# A minibinder against an HTH hxlR-type domain

## The starting interface

The starting design was a helical minibinder of 93 residues, modelled against an HTH hxlR-type domain-containing protein.

Target: MQTDVNKERICPVAKTLSLIGGKWKGLLIYRLIDGKKRFNELQRMNPRISHRSLTLQLRELEASGLIKRTVYPVIPPKVEYELTELGQSMKPIIIAMYQWGRDYQDKESEGTASAKQTR

Starting binder: MSEEEKAKEQLKKMLKKLAEKFESKEELVEFISDFLEDADLDDAREFVKMIINVLKSSGSFSPKIKEVIRMLIDKFKDKPDLAEILQELLEEQ

The predicted pose of the binder on its target:
Amino acid sequence: MQTDVNKERICPVAKTLSLIGGKWKGLLIYRLIDGKKRFNELQRMNPRISHRSLTLQLRELEASGLIKRTVYPVIPPKVEYELTELGQSMKPIIIAMYQWGRDYQDKESEGTASAKQTR
Amino acid sequence: MSEEEKAKEQLKKMLKKLAEKFESKEELVEFISDFLEDADLDDAREFVKMIINVLKSSGSFSPKIKEVIRMLIDKFKDKPDLAEILQELLEEQ
Repeated sequence: MQTDVNKERICPVAKTLSLIGGKWKGLLIYRLIDGKKRFNELQRMNPRISHRSLTLQLRELEASGLIKRTVYPVIPPKVEYELTELGQSMKPIIIAMYQWGRDYQDKESEGTASAKQTR
Repeated sequence: MSEEEKAKEQLKKMLKKLAEKFESKEELVEFISDFLEDADLDDAREFVKMIINVLKSSGSFSPKIKEVIRMLIDKFKDKPDLAEILQELLEEQ
């Protein structure tokens, strides 16, 4: 079997970005690390995302296999989102992004204070 | 049949029984509204379509379907993505 394996592969970093890049997807994975969430919970955690954009982001993450969407047969209907096993494997990447971002923000505050003192 | 498809078929059956018990447009609007606030847009569209079809087939609220949709549009006018979905469904009626 050699058909799809023979295609030139893109850079693995580019592949990762194709799955979790953009304004919202990494943040949504981050919000799901500690367990299942409902749509409105995710929206409240990210209040600047539109209903349409959140819908799209979650459906794309589902299509990529990073999250699972479960529809429960109850009234009123209930839908929950959670990381799949593949989605959970992203956790070290997400935590590294968090740590780097936090350290960067700390340095920005420090640099701003230093700049004022030098002048 | 997928688990999601099985859940939706069960939802249709439950809604058919429930539809006979709604006594007012306001009660129905509140019921639909609770789900729409917690649903993605694709689920919202599908659920409202499911309810409409159940109401048409049962005869309950059938003459009032457009009014229920208009009441929902008014309720969600501060949520333009939902209101747009509801407007499209109204035009299909």

The binder's first two helices lay against a proline-rich target loop running from P73 to P77. The binder loop around D40 and the beginning of helix 3 faced target R38, H51, T55, R59 and R69, while helix 5 reached target H51 and R52.

All structures and effects on binding described here were computed by a predictive model, and none was measured. Each candidate introduced substitutions into the template, the best binder up to that point, and was compared with it.

## The central loop and its neighbours

The first candidate combined Q10I, A39H, D42Y and M50I, which together were expected to help. Q10 had touched only target P73, whereas the nonpolar I10 also reached V74, I75 and P77. H39 kept the backbone hydrogen bond to target H51 and added packing on V79. Y42 exchanged a salt bridge with target R59 for packing on R59 and T55, and position 50 stayed out of contact. Broader packing may explain the gain, though no substitution was isolated. All four entered the template.

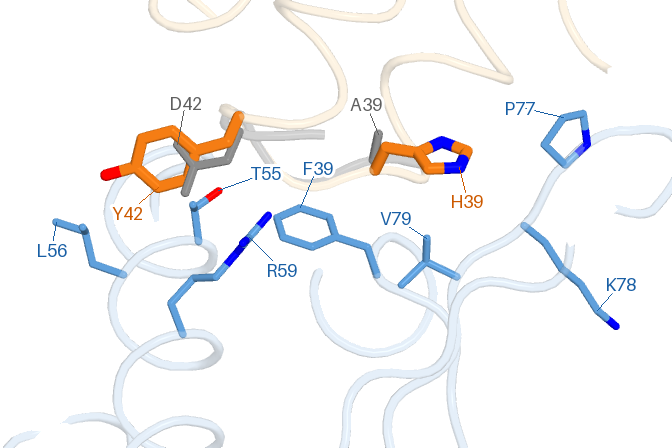
A39H and D42Y near target T55, R59 and V79, with old side chains in gray, new ones in orange and target residues in blue. Here and below, any dashes link polar atoms that lie close in one sampled model; some don't hold up in repeat predictions, and the text doesn't count them.

E4S, L11T, D38E and K79Y were expected to hurt badly. In helix 1, S4 lost the glutamate's salt bridge to target R69 and its packing on V71. E38 still paired with target R38, but its hydrogen bond to N40 no longer went to the backbone. Positions 11 and 79 remained marginal. Helix 1 also lost contacts with target P73 and V74, so its loosening may have contributed.

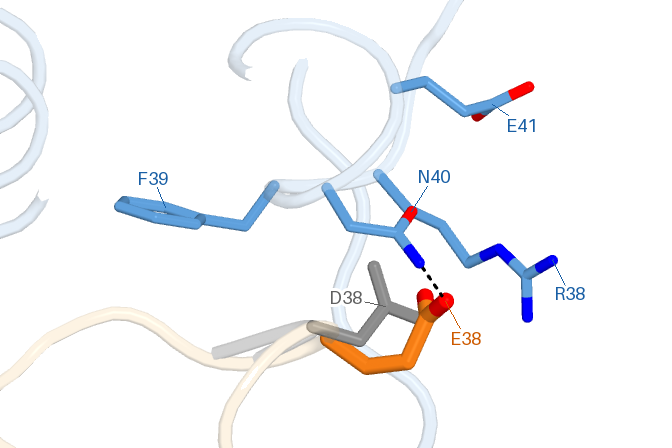
D38E beside target R38, F39 and N40.

Pairing F31H with L41A was expected to make little difference, and the template stayed. Position 31, in helix 2, had no lasting target contact either way. A41, in helix 3, gave up packing on target H51 and R52 but retained it on T55, along with the hydrogen bond. That bond used the binder's backbone, which may explain why a small side chain sufficed.

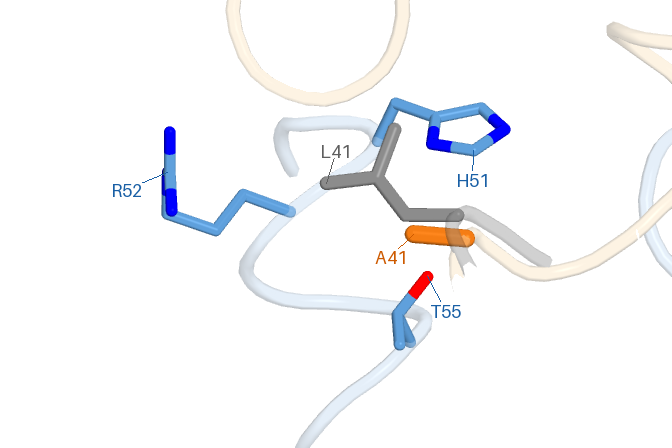
L41A beside target H51, R52 and T55.

For I10V, E37Q, D40Q and L41M, the expectation was severe harm. The model could not place this binder reliably, leaving its contacts unknown. In the template, D40 had packed on target F39 and T55 and formed salt bridges with R59 and R69. Glutamine lacks the necessary charge, a plausible cause among the four changes.

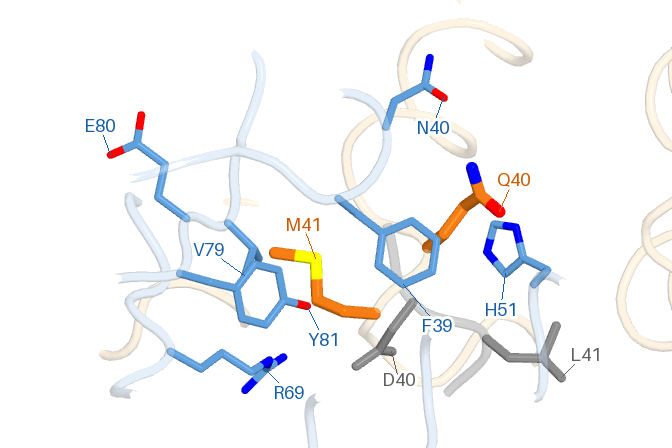
D40Q and L41M laid onto the template's pose, near target F39, H51 and R69.

The candidate carrying L11I, D38W, D40S and K79Q was expected to suffer heavily, and its position on the target was uncertain. L11 and K79 had only grazed the target, but D38 had paired with target R38, and D40 with R59 and R69. Removing both carboxylates probably left this basic surface poorly matched.

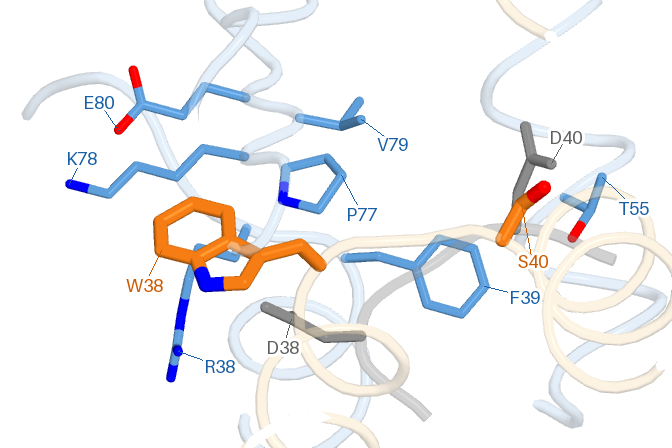
D38W and D40S near target R38, F39 and T55.

## Helix 1 and the acidic loop

I10K with L11V was expected to be about neutral and was not retained. K10 touched only target P73, losing the isoleucine's wider reach, while V11 packed on P73 and P77, where leucine had hardly made contact. A loss at one position may have offset a gain at the next.

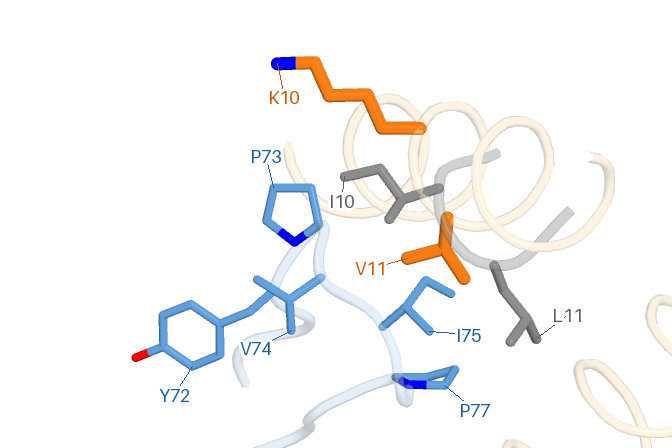
I10K and L11V near target P73 and P77, with the old binder laid onto the new pose.

L11Y, L36I, D40N and K79D were together expected to hurt greatly. Residues 11, 36 and 79 only skimmed the target before and after. N40 still packed on target F39 and T55 and hydrogen-bonded to Y81, but the salt bridges to R59 and R69 were gone. Asparagine has nearly the shape of aspartate, suggesting that shape could not stand in for charge, although the other substitutions may have shared the cost.

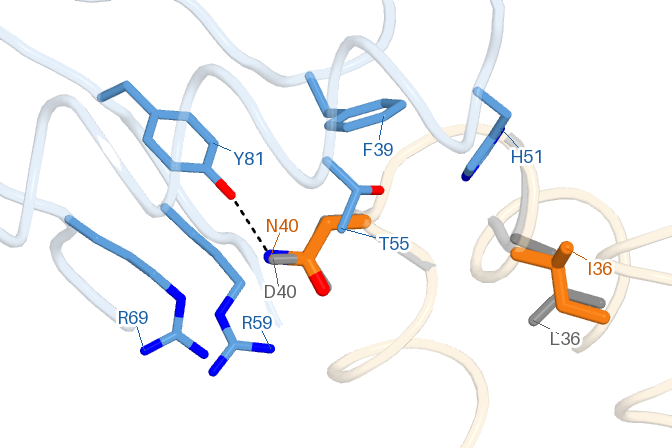
D40N and L36I near target H51, R59, R69 and Y81.

With M14Y, L36Q, E37L and D40S, binding was expected to be much poorer, and no dependable placement emerged. M14 had rested on target P76 and P77, while L36 and E37 had been peripheral. The missing charge at binder position 40 was again a suspect, though the bulk of Y14 could not be excluded.

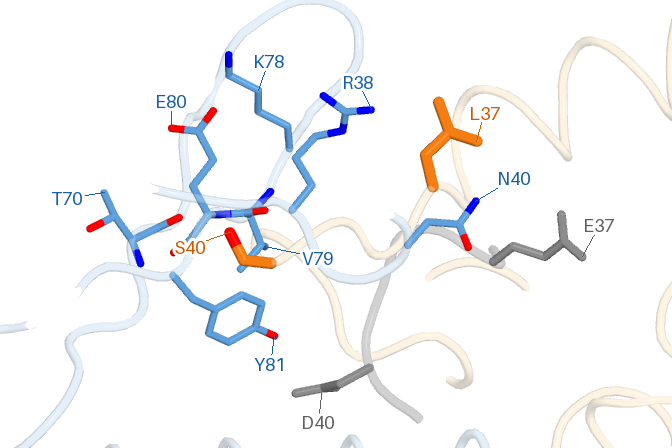
D40S and E37L laid onto the template's pose, near target R38, N40 and Y81.

## Helix 1 against the proline-rich loop

The combination of E4K, K6E, L36V and L82T was expected to hurt. K4 lost the contacts with target R69 and V71, as might follow from putting a positive charge near arginine, and E6 lost the packing on P73. V36 remained marginal. In helix 5, T82 hydrogen-bonded to target H51, where leucine had packed, but this evidently did not compensate.

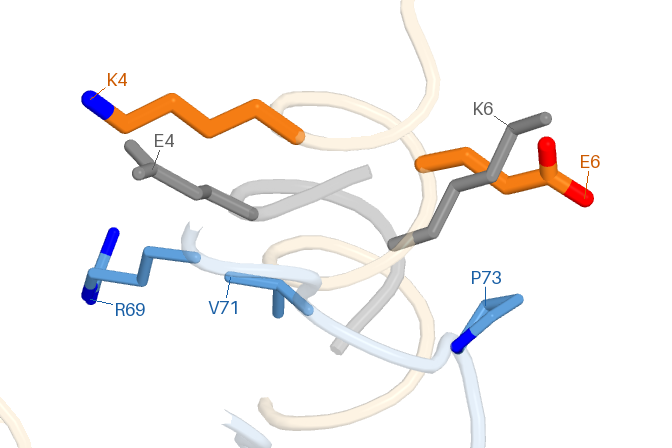
E4K and K6E near target R69, V71 and P73.

On its own, A7N was expected to weaken binding. The alanine had packed on target P73, whereas asparagine made no stable contact. Binder K6 also left P73, and I10 lost V74 and P77. A larger, polar side chain probably fitted poorly where the helix approached the proline ring.

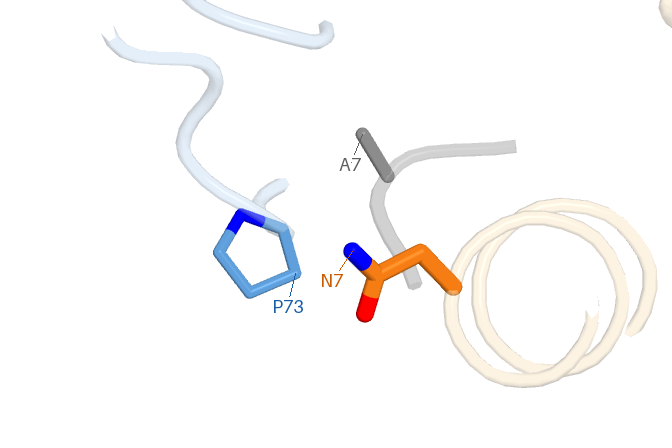
A7N beside target P73, with the old binder laid onto the new pose.

The single substitution L11I was expected to help, and it joined the template. Leucine had only brushed target P77, but isoleucine packed on both P73 and P77. Nearby, binder A7 gained target V71 and M14 gained V74, while K6 and I10 gave up some contacts. Isoleucine branches close to the backbone, like the valine that had reached the same prolines, and this shape may have seated the helix better. Its earlier appearance alongside D38W, D40S and K79Q had hidden the benefit.

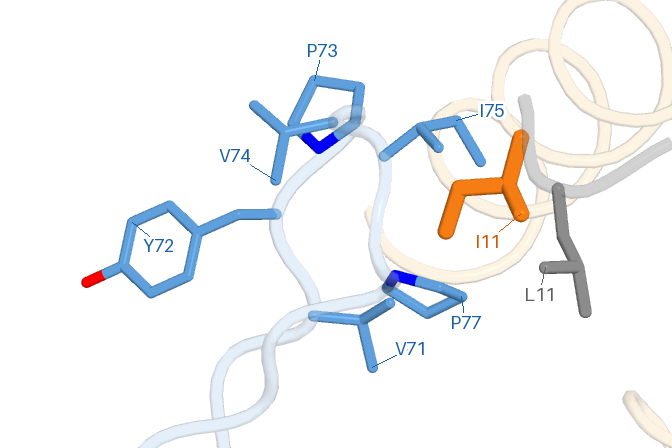
L11I near target P73 and P77, with the old binder laid onto the new pose.

Next came M14K and E37D, a pair expected to improve binding. M14 had packed on target V74 and I75. Lysine, with its hydrocarbon stem and charged tip, kept the I75 contact and added a hydrogen bond to the backbone of P73. E37 had been on the fringe, whereas D37 hydrogen-bonded through its own backbone to target N40. Binder D40 also gained a bond to target Y81. Any of these could have contributed, and both substitutions were carried forward.

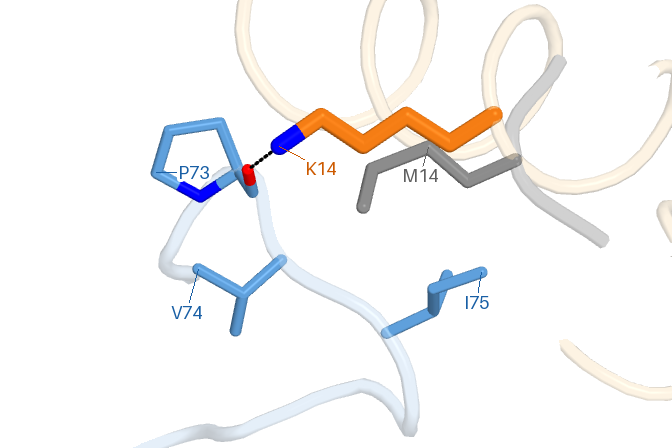
M14K beside target P73, V74 and I75.

## The arginines and the flanking helices

E4D, F31D, D43F and E84D were expected to do substantial harm. D4 kept the salt bridge to target R69 but lost V71, D31 lost the packing on P76, and D84 no longer paired with R52. In helix 3, F43 packed on target V71, P77 and V79 at the price of salt bridges to R59 and R69. The new nonpolar contact apparently could not repay the combined losses.

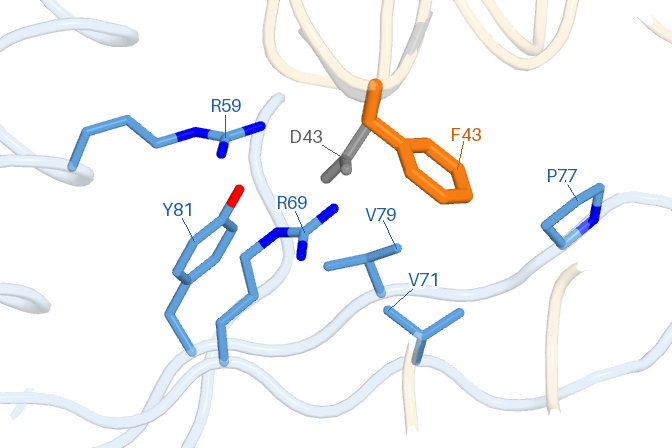
D43F among target R59, R69, V71, P77 and V79.

Introducing I11L and L15Y was expected to hurt. I11 had lain on target P73 and I75 in this template, while leucine lay on P73 and V74. Y15 kept the contact with target I75 and added P77. These contacts did not explain the decline, but it agreed with the earlier preference for isoleucine at position 11.

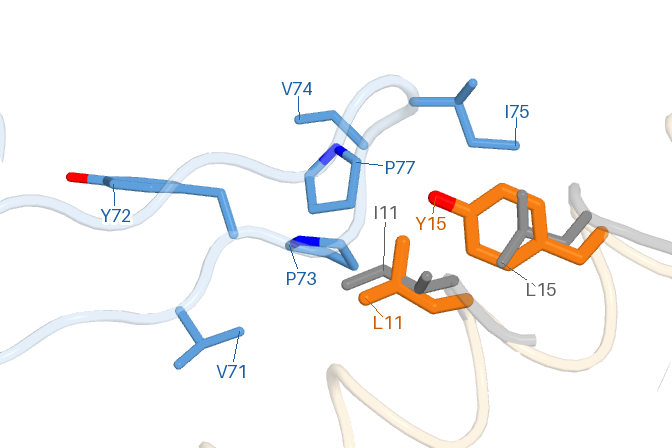
I11L and L15Y along the target loop from P73 to P77.

E84K was expected to leave binding essentially unchanged and was not adopted. The glutamate's salt bridge to target R52 disappeared, and lysine found no lasting partner. Binder D81 also paired with R52, which may have made E84 dispensable.

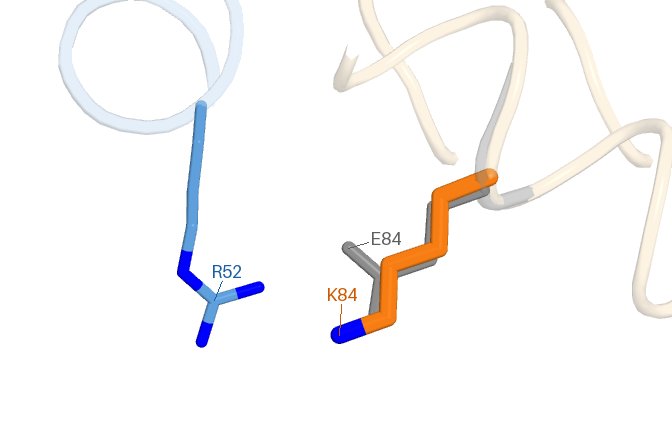
E84K near target R52.

A candidate with I11F, D40T, D81Q and L82H was expected to bind far less well. T40 packed on target F39 and T55 but lost the salt bridge to R59 and the hydrogen bond to Y81, and binder D43 lost R59 too. Q81 kept only packing on target R52, without the aspartate's polar bonds. F11 shifted from target P73 toward P77, while H82 stayed on H51. Lost charge pairing was the likeliest explanation.

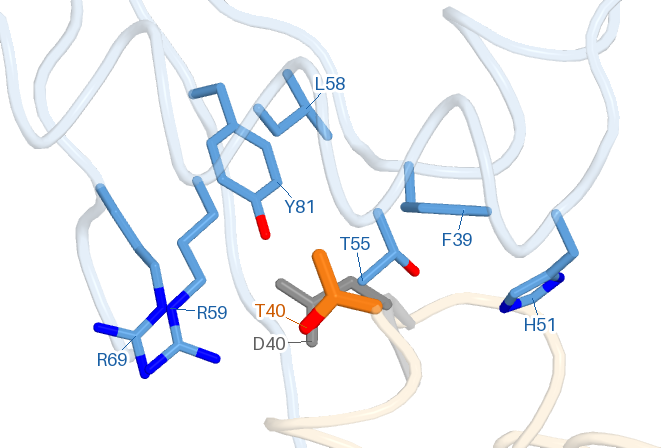
D40T near target F39, T55, R59 and Y81.

D38Y together with D40R was expected to hurt severely, and the model found no trustworthy arrangement for the complex. The aspartates had paired with target R38 and R59. Tyrosine removed one negative charge and arginine reversed the other, probably creating repulsion.

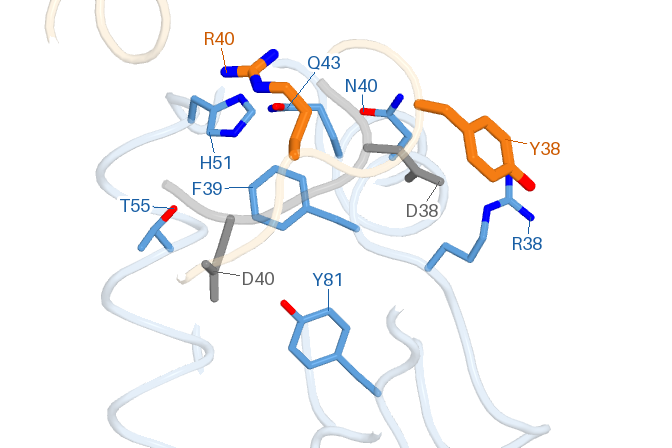
D38Y and D40R laid onto the template's pose, near target R38, F39 and T55.

## What the target surface asks of a binder

The best design was the candidate that added M14K and E37D, and it also carried Q10I, L11I, A39H, D42Y and M50I. It was predicted to bind far better than the start, with a confidently modelled interface.

Final binder: MSEEEKAKEIIKKKLKKLAEKFESKEELVEFISDFLDDHDLYDAREFVKIIINVLKSSGSFSPKIKEVIRMLIDKFKDKPDLAEILQELLEEQ

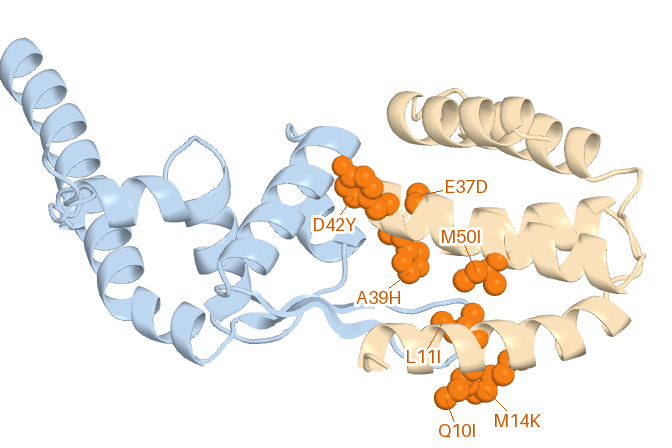
The final complex, with the target in pale blue, the binder in pale orange and side chains differing from the start as orange spheres.

The predictions favored acidic residues facing the target's arginines: binder D40 at R59, D38 at R38, D43 at R59 and R69, E4 at R69 and D81 at R52. Every candidate that replaced D40 fared far worse, although none changed it alone.

Along the target's proline-rich loop, they favored a small residue at binder position 7 and isoleucine at 11, the two preferences supported by single substitutions. I10, K14, L15, F31 and F35 completed that face. H39 near target V79 and Y42 over T55 and R59 supplied ring packing, while D37 bonded to target N40, though these were favored only in combinations. The side chains of binder L41 and E84 appeared less essential.

The predictions argued against neutralizing or reversing the central acidic residues, placing a larger polar group at position 7, or using a bulky aromatic at position 11.